Binding a myosin motor domain-containing protein with a minibinder

Target, a myosin motor domain-containing protein from jawed vertebrates: MSSDAEMAVFGPAAPFLRKPEKERIEAQNRPFDAKNACYCHDPKELYVKGMIKSRESGKVNVDTIGGKSVTVKDDQVFPMNPPKFDKIEDMAMMTHLNEASVLYNLKERYSAWMIYTYSGLFCVTVNPYKWLPVYNSEVVNGYRGKKRQEAPPHIFSISDNAYQFMLTGK

Starting binder: SPFSKLPKDYLDDLGDTYKELYQAVEDNPDDPKLFKQYADRIQDIKDDYLFNNHTKEETMEMFRQ

Here is the predicted structure of the unmutated complex.
């Protein structure tokens, strides 16, 4: 369980490292239609959320989250993960791991200025091209000795884990 | 540990860089620009390992670990 209180160790960096607890809890309670919820290819946004309304030979009719109805090819529609996976911190944990789910997750995290996301053993970084307050000493110390799952994604976790492995072989 | 499957040179580079970062924090905890420079070095070490020493297929498989 992740709480806003547990993030206090990171000081002013906390909002740039983990989404608010309230957002996580609300997502857990959101209705989800696993059969019809999808990511749909979009020329401008790459992928948008939508609902499959019908299928015809080789085509899919999708109502997108922005209120548009579109018809696309079967290979332009991908299964959506349940809302509890929104802005997920480690993409290897997604039920549906594909180009759409990865890019959509990175886009959503980046929109909230959470520039670090794990994918298995590695940390994916999306360059914000501006200063973010996630490099103060509280942040460096906050990752010291913590396992990946004990703290939000940050490149410091990768280096700390390697250092701890050098010392202990674990 | 999943780290046992990674190359020793890569792990040594990451660990050495972190050791320097930790010392820098102890020497002067009010220098976040320096700590950002260490973050950039860590990122460069990771990028070099992933993209300069592997095929595209190998790199994609590594993101699943």
């Amino acid at each position: 369980m992740s709480s806003d209180a547990e993030m206090a160790v990171f000081g002013p960096a906390a909002p740039f490292l983990r989404k608010p607890e309230k957002e996580r809890i609300e997502a857990q309670n959101r209705p989800f239609d696993a059969k019809n919820a999808c990511y749909c290819h979009d020329p401008k946004e790459l992928y948008v959320k939508g609902m499959i309304k019908s299928r015809e030979s080789g085509k899919v009719n999708v109502d997108t989250i922005g209120g548009k109805s579109v018809t696309v090819k079967d290979d332009q529609v991908f299964p959506m993960n349940p809302p509890k996976f929104d802005k997920i911190e480690d993409m290897a944990m997604m039920t549906h791991l594909n180009e759409a789910s990865v890019l959509y997750n990175l886009k959503e995290r980046y929109s909230a200025w959470m520039i670090y996301t794990y994918s298995g053993l590695f940390c994916v970084t999306v360059n914000p091209y501006k200063w973010l307050p996630v490099y103060n000493s509280e942040v460096v110390n906050g990752y010291r000795g913590k396992k990946r799952q004990e703290a939000p994604p940050h490149i410091f976790s990768i280096s700390d884990n390697a250092y701890q492995f050098m010392l202990t072989g674990k | 540990s999943p780290f046992s499957k990674l190359p020793k040179d890569y792990l040594d580079d990451l660990g050495d860089t972190y050791k320097e970062l930790y010392q820098a924090v102890e020497d002067n905890p009010d220098d976040p620009k320096l700590f950002k420079q260490y973050a950039d070095r860590i990122q460069d070490i990771k990028d070099d390992y992933l993209f300069n020493n592997h095929t595209k297929e190998e790199t994609m498989e590594m993101f699943r670990q």

The site includes a strand bearing F122 to T125, a stretch from W131 to R144, and a helix bearing I155 to M166. The binder meets it with an N-terminal loop and three helices. Below, positions 1 to 65 are the binder's and all higher numbers are the target's. Every structure and change in binding is a computational prediction, not an experimental observation.

1. Q: L50 in helix 2 rests on target F122. F63 in helix 3 touches S119, F122 and V124, and its backbone hydrogen-bonds to S119. What would you expect from L50A with F63Q?

A: Expect weaker binding. Neither new residue keeps a steady contact, and binder Y49 and M62 also leave F122, although K46 gains I155. Losing nonpolar cover around F122 probably explains the result, but the two mutations cannot be judged separately.

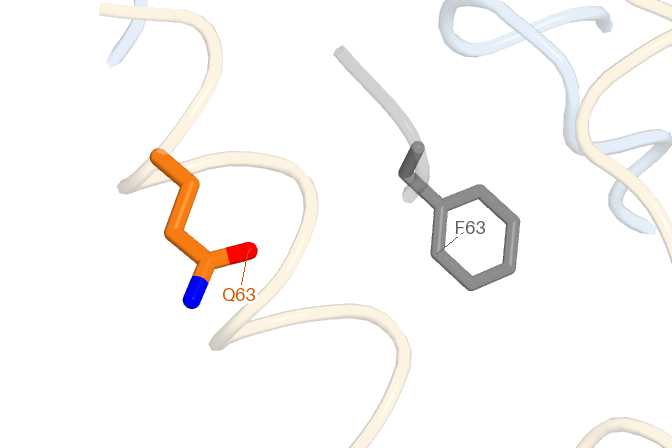
F63Q, with the old binder laid onto the new pose, has its old side chain in gray and its new one in orange, with no target residue (blue elsewhere) near enough to draw. Each close-up shows one of several predicted models, with close polar atoms joined by dashes; the description keeps to bonds found in a majority of the models.

2. Q: L21 in helix 1 lies against target V140 and F156, while the terminal Q65 grazes G120 and L121. Should I prioritize L21M with Q65F?

A: No, predicted binding falls. M21 keeps both partners and F65 settles against G120, so the contacts show neither why the variant suffers nor which mutation is responsible.

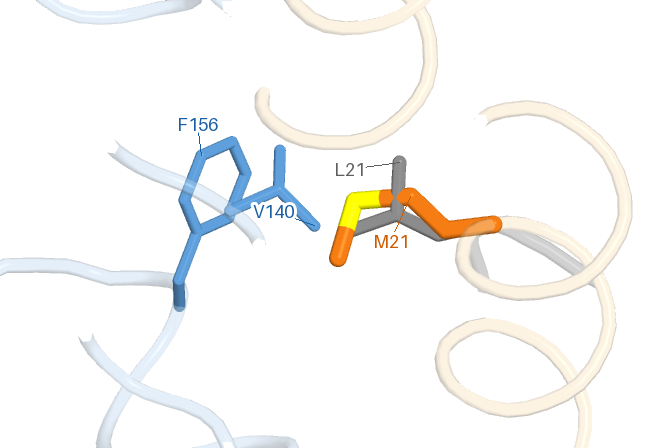
L21M is shown with target V140 and F156.

3. Q: F3 in the N-terminal loop touches target N161, A162 and F165, and M62 in helix 3 touches F122. Would a variant with F3Y and M62L lose grip?

A: No, its grip is predicted to tighten. Y3 contacts L121, N161 and F165 and adds a hydrogen bond to N161, while L62 stays on F122. The new hydroxyl may help, as may the less flexible leucine, but neither is tested alone. Both are carried forward in the best design so far.

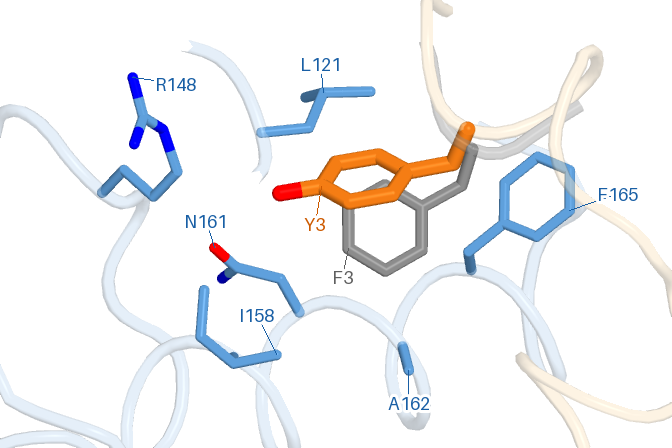
F3Y is shown among target residues including L121, N161, A162 and F165.

4. Q: A39 in helix 2 sits against target Y135 and F156. Statement: A39W would impair recognition. True?

A: True, predicted recognition is severely impaired. The binder can no longer be placed reliably on the target. Alanine probably suits a tight space beside the two aromatic rings, where tryptophan has no room.

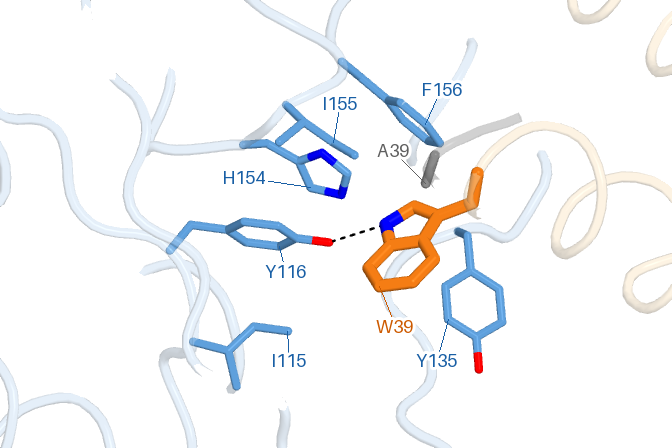
A39W is shown among target residues including Y116, Y135, I155 and F156.

5. Q: V25 in helix 1 contacts target V140. What verdict would you give V25K?

A: Strongly unfavourable; computed binding drops sharply. No dependable bound arrangement emerges. A likely reason is that a long, charged lysine cannot replace the compact, nonpolar contact between two valines.

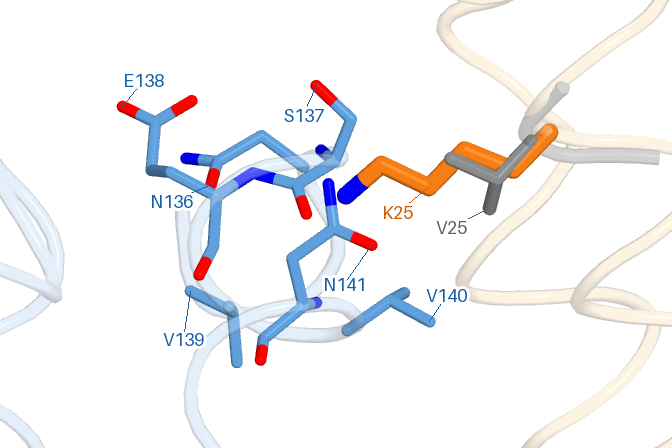
V25K, laid onto the earlier design's pose, is shown with target residues N136 to N141.

6. Q: P29, in the loop between helices 1 and 2, makes a backbone hydrogen bond to target S137. Is P29N something I'd regret ordering?

A: Not really; predicted binding is about the same. N29 has no lasting contact and binder A39 loses F156, while V25 gains S137. The loop's hydrogen bond seems dispensable, but with no improvement, P29 stays.

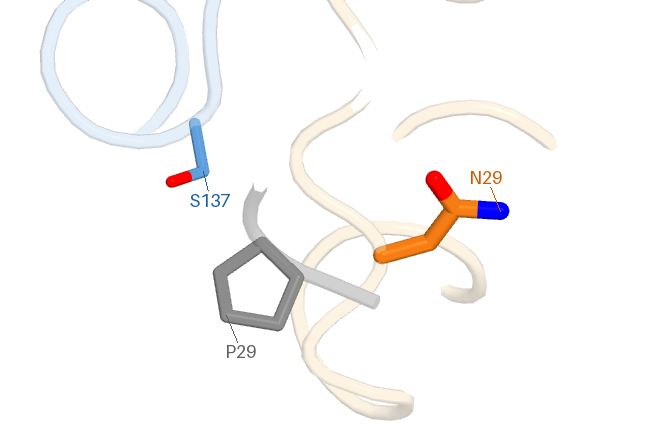
P29N is shown with target S137.

7. Q: Binder L50 lies against the ring of target F122. What would you expect from L50K?

A: Expect much weaker binding. K50 finds no steady partner, and binder F63 loses its backbone bond to S119, though V25 gains S137. This patch appears to need a substantial nonpolar side chain, which also fits the result for the variant containing L50A.

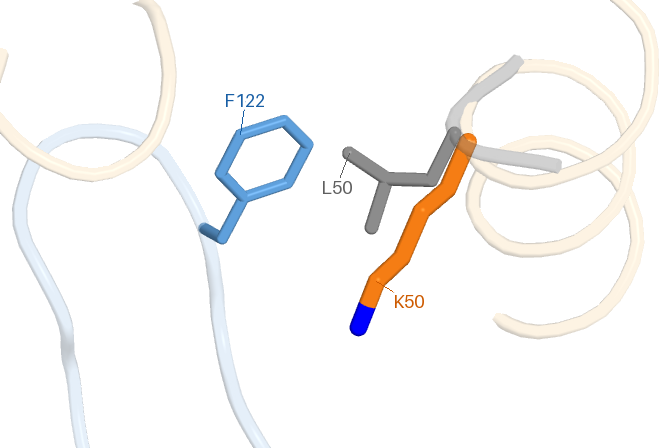
L50K is shown with target F122.

8. Q: L6 in the N-terminal loop touches target L121, and R64 in helix 3 only brushes L97. Should I prioritize L6Q with R64M?

A: There is no particular reason to; modelled binding hardly changes. The binder shifts, with M64 meeting L97, L11 reaching Y163 and L167, and L14 reaching Y163. Meanwhile S1, P2 and Q6 let go of their partners. Gains and losses may cancel, and neither mutation is kept.

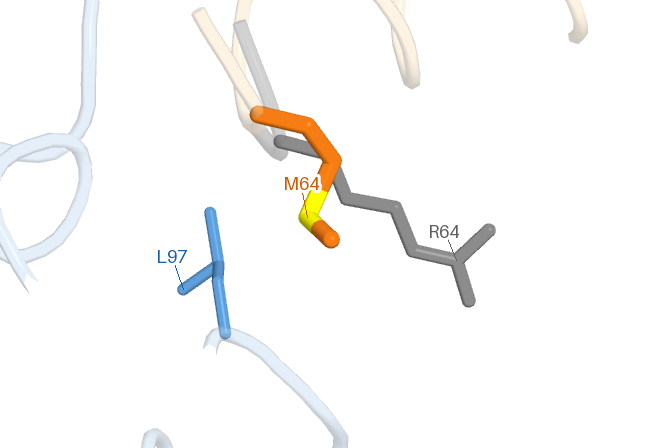
R64M is shown with target L97.

9. Q: L11 in helix 1 rests on target A162 and F165. Would the L11F variant lose grip?

A: Yes, its predicted grip loosens. F11 keeps both contacts and adds M166, but binder S4 leaves F165 and L6 leaves L121. The bulkier ring may gain its extra contact at the cost of displacing the N-terminal loop.

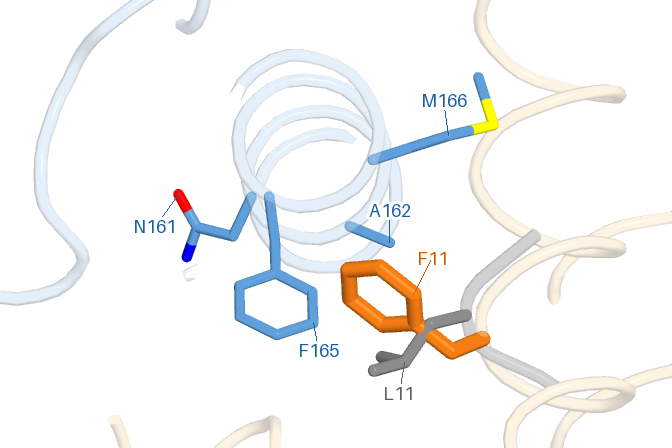
L11F is shown with target N161, A162, F165 and M166.

10. Q: Binder L21 spans target V140 and F156. Statement: L21K would impair recognition. True?

A: True, and the predicted loss is large. No trustworthy bound structure results. Burying a charge against two nonpolar side chains is probably costly, since lysine must shed water without gaining a polar partner there.

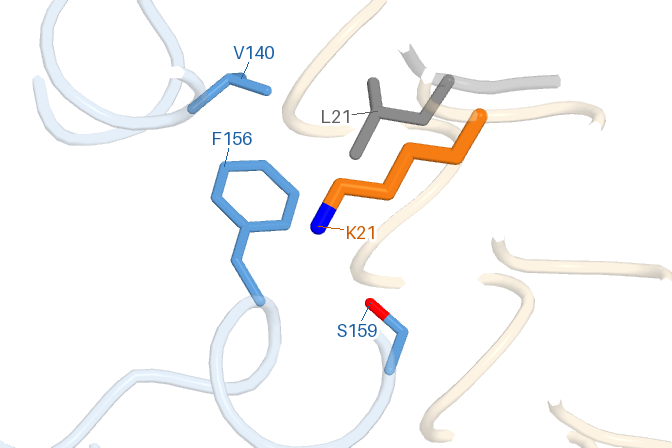
L21K, laid onto the earlier design's pose, is shown with target V140, F156 and S159.

11. Q: Y10 in helix 1 now only skims target F122 and I158, while F35 in helix 2 covers Y135, N136, S137 and V140. What verdict would you give Y10F with F35S?

A: Unfavourable; computed binding goes down. F10 meets F122, and S35 keeps only Y135, hydrogen-bonding to its backbone. New contacts from binder V25, P32 and K46 do not rescue the variant. Loss of the ring at 35 is a plausible cause, though Y10F may contribute.

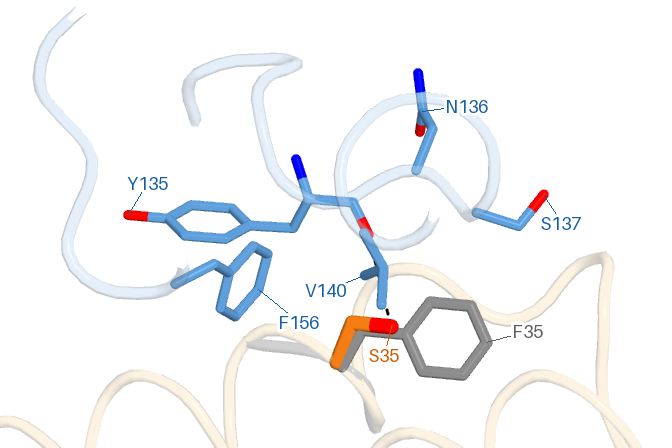
F35S is shown with target Y135, N136, S137, V140 and F156.

12. Q: Binder F35 still covers target Y135 to S137 and V140. Would I regret ordering F35H?

A: Not really; expected binding is roughly unchanged. H35 touches Y135 and S137 and hydrogen-bonds to the Y135 backbone, while V25 gains S137 and P32 gains Y135. Unlike serine, histidine offers a ring along with the bond, which may make up for the lost packing. F35 is retained.

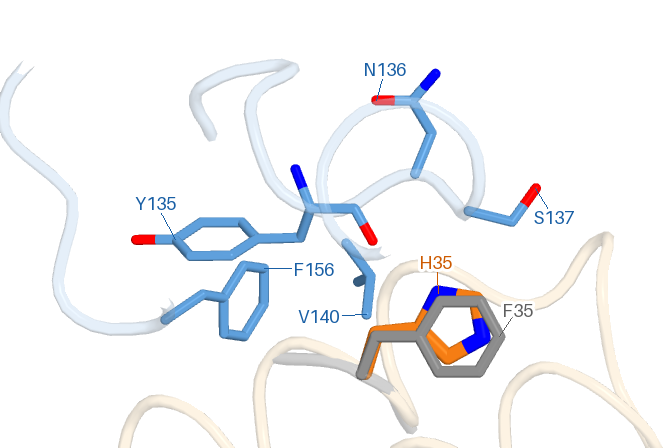
F35H is shown with target Y135, N136, S137, V140 and F156.

13. Q: Y18 in helix 1 contacts target S159, D160 and Y163 and hydrogen-bonds to D160. What would you expect from Y18A?

A: Expect stronger binding. A18 still touches S159 and Y163, and binder Y22, a helical turn away, takes over the bond to D160 and gains Y163. Removing one tyrosine seems to make room for the other, so a residue with many contacts need not be the best fit. Y18A joins the best design so far.

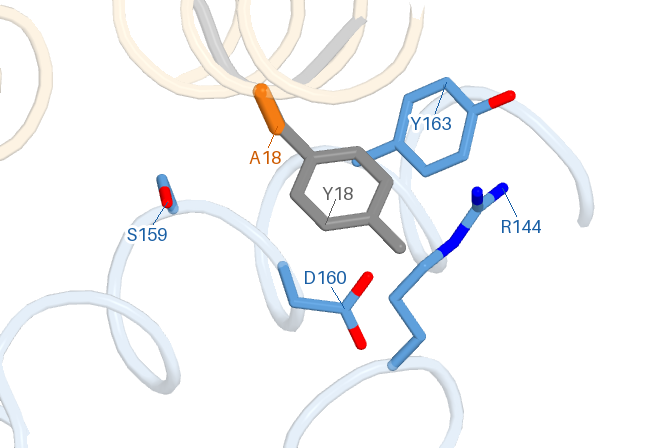
Y18A is shown with target R144, S159, D160 and Y163.

14. Q: Binder F63 touches target S119, F122 and V124, with a backbone bond to S119. Should I prioritize F63W?

A: There is no particular reason to; predicted binding is about level. W63 keeps V124, S119 and the bond but loses F122. Either aromatic side chain appears acceptable here, and F63 stays.

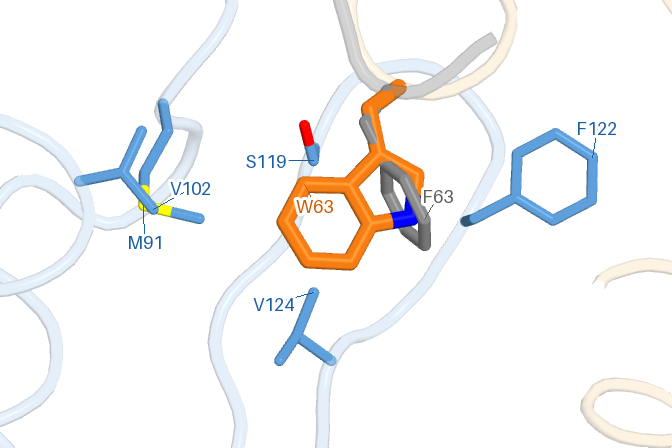
F63W is shown with target M91, V102, S119, F122 and V124.

15. Q: K46 in helix 2 touches target C123 and hydrogen-bonds to its backbone. Would the K46Q variant lose grip?

A: No, its modelled grip tightens. Q46 keeps both interactions and adds F122. Binder Q43 now also bonds to the C123 backbone and trades packing against T125 for I155, while Y3 gains a bond to R148. A neutral amide, able to donate and accept hydrogen bonds, may suit the strand's backbone better than a charged amine. K46Q is carried forward.

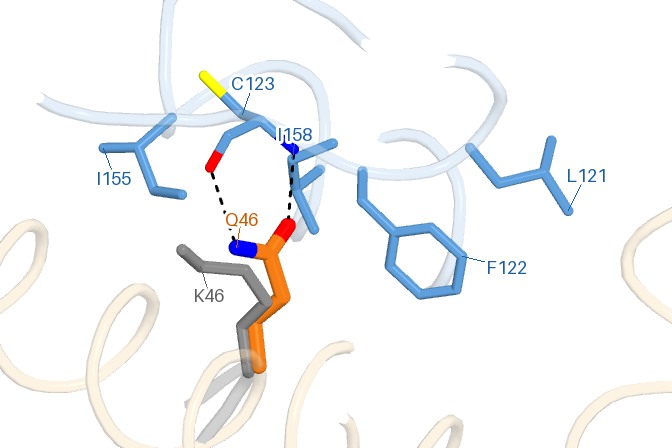
K46Q is shown with target L121, F122, C123, I155 and I158.

16. Q: P32, early in helix 2, leans on target W131. Statement: P32G would impair recognition. True?

A: Not true; predicted recognition stays about steady. G32 makes only glancing contact with W131 and Y135, V25 gains S137, and Y3 loses its bond to R148. The proline's contact probably contributes little. The mutation is not adopted.

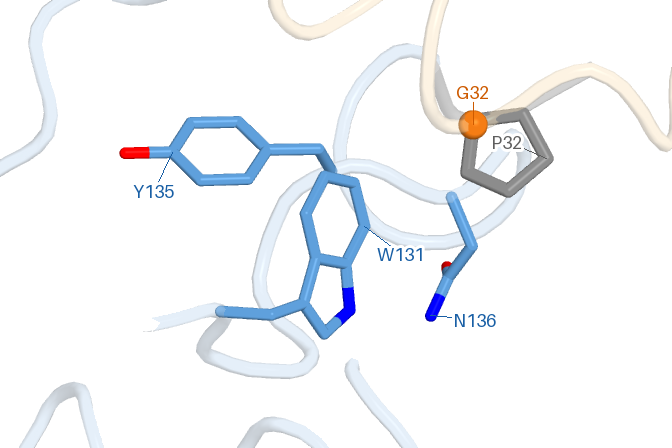
P32G is shown with target W131, Y135 and N136.

17. Q: K36 in helix 2 lies along target W131 and Y135, and Q65 just reaches G120. What verdict would you give K36R with Q65N?

A: Neutral; computed binding is essentially flat. R36 meets the same rings, N65 grazes G120 and L121, and Y3 loses its bond to R148. Both swaps largely preserve side-chain chemistry, which may explain the tolerance. Neither is kept.

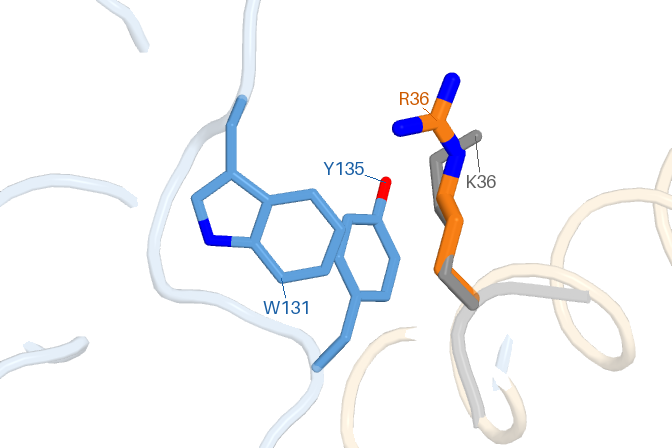
K36R is shown with target W131 and Y135.

18. Q: D16 in helix 1 has only a marginal contact with target M166. Is D16Q something I'd regret ordering?

A: Not really; predicted binding scarcely moves. Q16 has no steady partner, and binder Y22 stops packing against D160. Position 16 probably lies too far toward the rim for its charge to matter, and D16 stays.

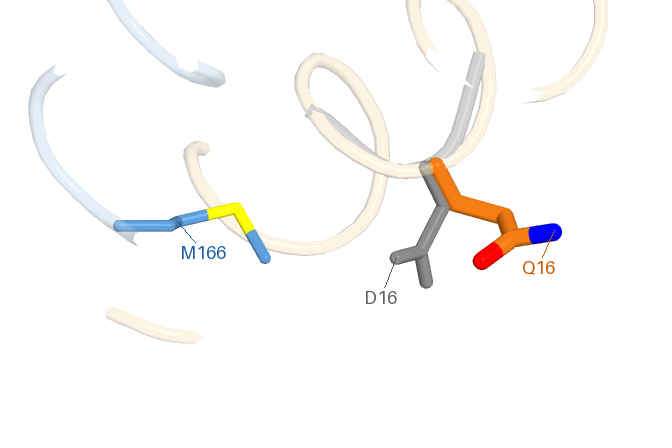
D16Q is shown with target M166.

The best design overall is variant 15, which carries F3Y, Y18A, K46Q and M62L. It is predicted to bind far better than the start, and its interface is modelled with confidence.

Final binder: SPYSKLPKDYLDDLGDTAKELYQAVEDNPDDPKLFKQYADRIQDIQDDYLFNNHTKEETMELFRQ

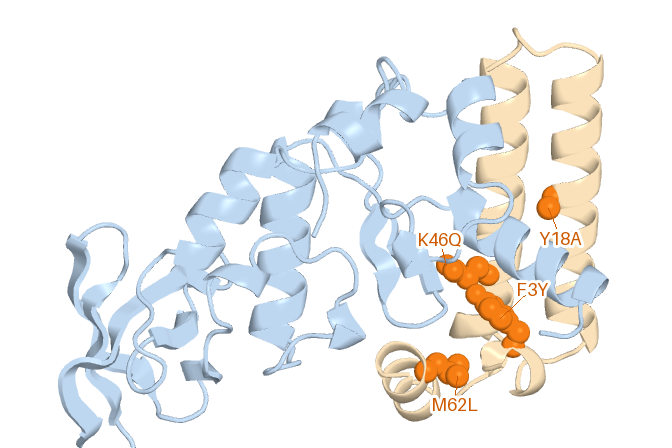
The whole final complex is shown with the target in pale blue, the binder in pale orange and the side chains that differ from the start as orange spheres.

For this target, the predictions favor a binder that covers two nonpolar patches. Around target Y135, V140 and F156, they favor leucine at 21, valine at 25, a small alanine at 39 and probably a ring at 35, whether phenylalanine or histidine. Around target F122 and V124, they favor leucine at 50 and accept phenylalanine or tryptophan at 63.

Among the polar contacts, they favor glutamine at 46, working beside Q43 on the target's C123 backbone, and alanine at 18, which appears to let Y22 bond to target D160. Tyrosine at 3 and leucine at 62 are favored as a pair. Positions 6, 16, 29, 32, 36, 64 and 65 tolerate the mutations tried, some only tested in pairs.

The predictions argue most strongly against lysine at 21, 25 or 50 and the bulk of tryptophan at 39, and they also disfavor phenylalanine at 11. They favor side chains that match the local space and polarity, even when a larger one would touch more of the target.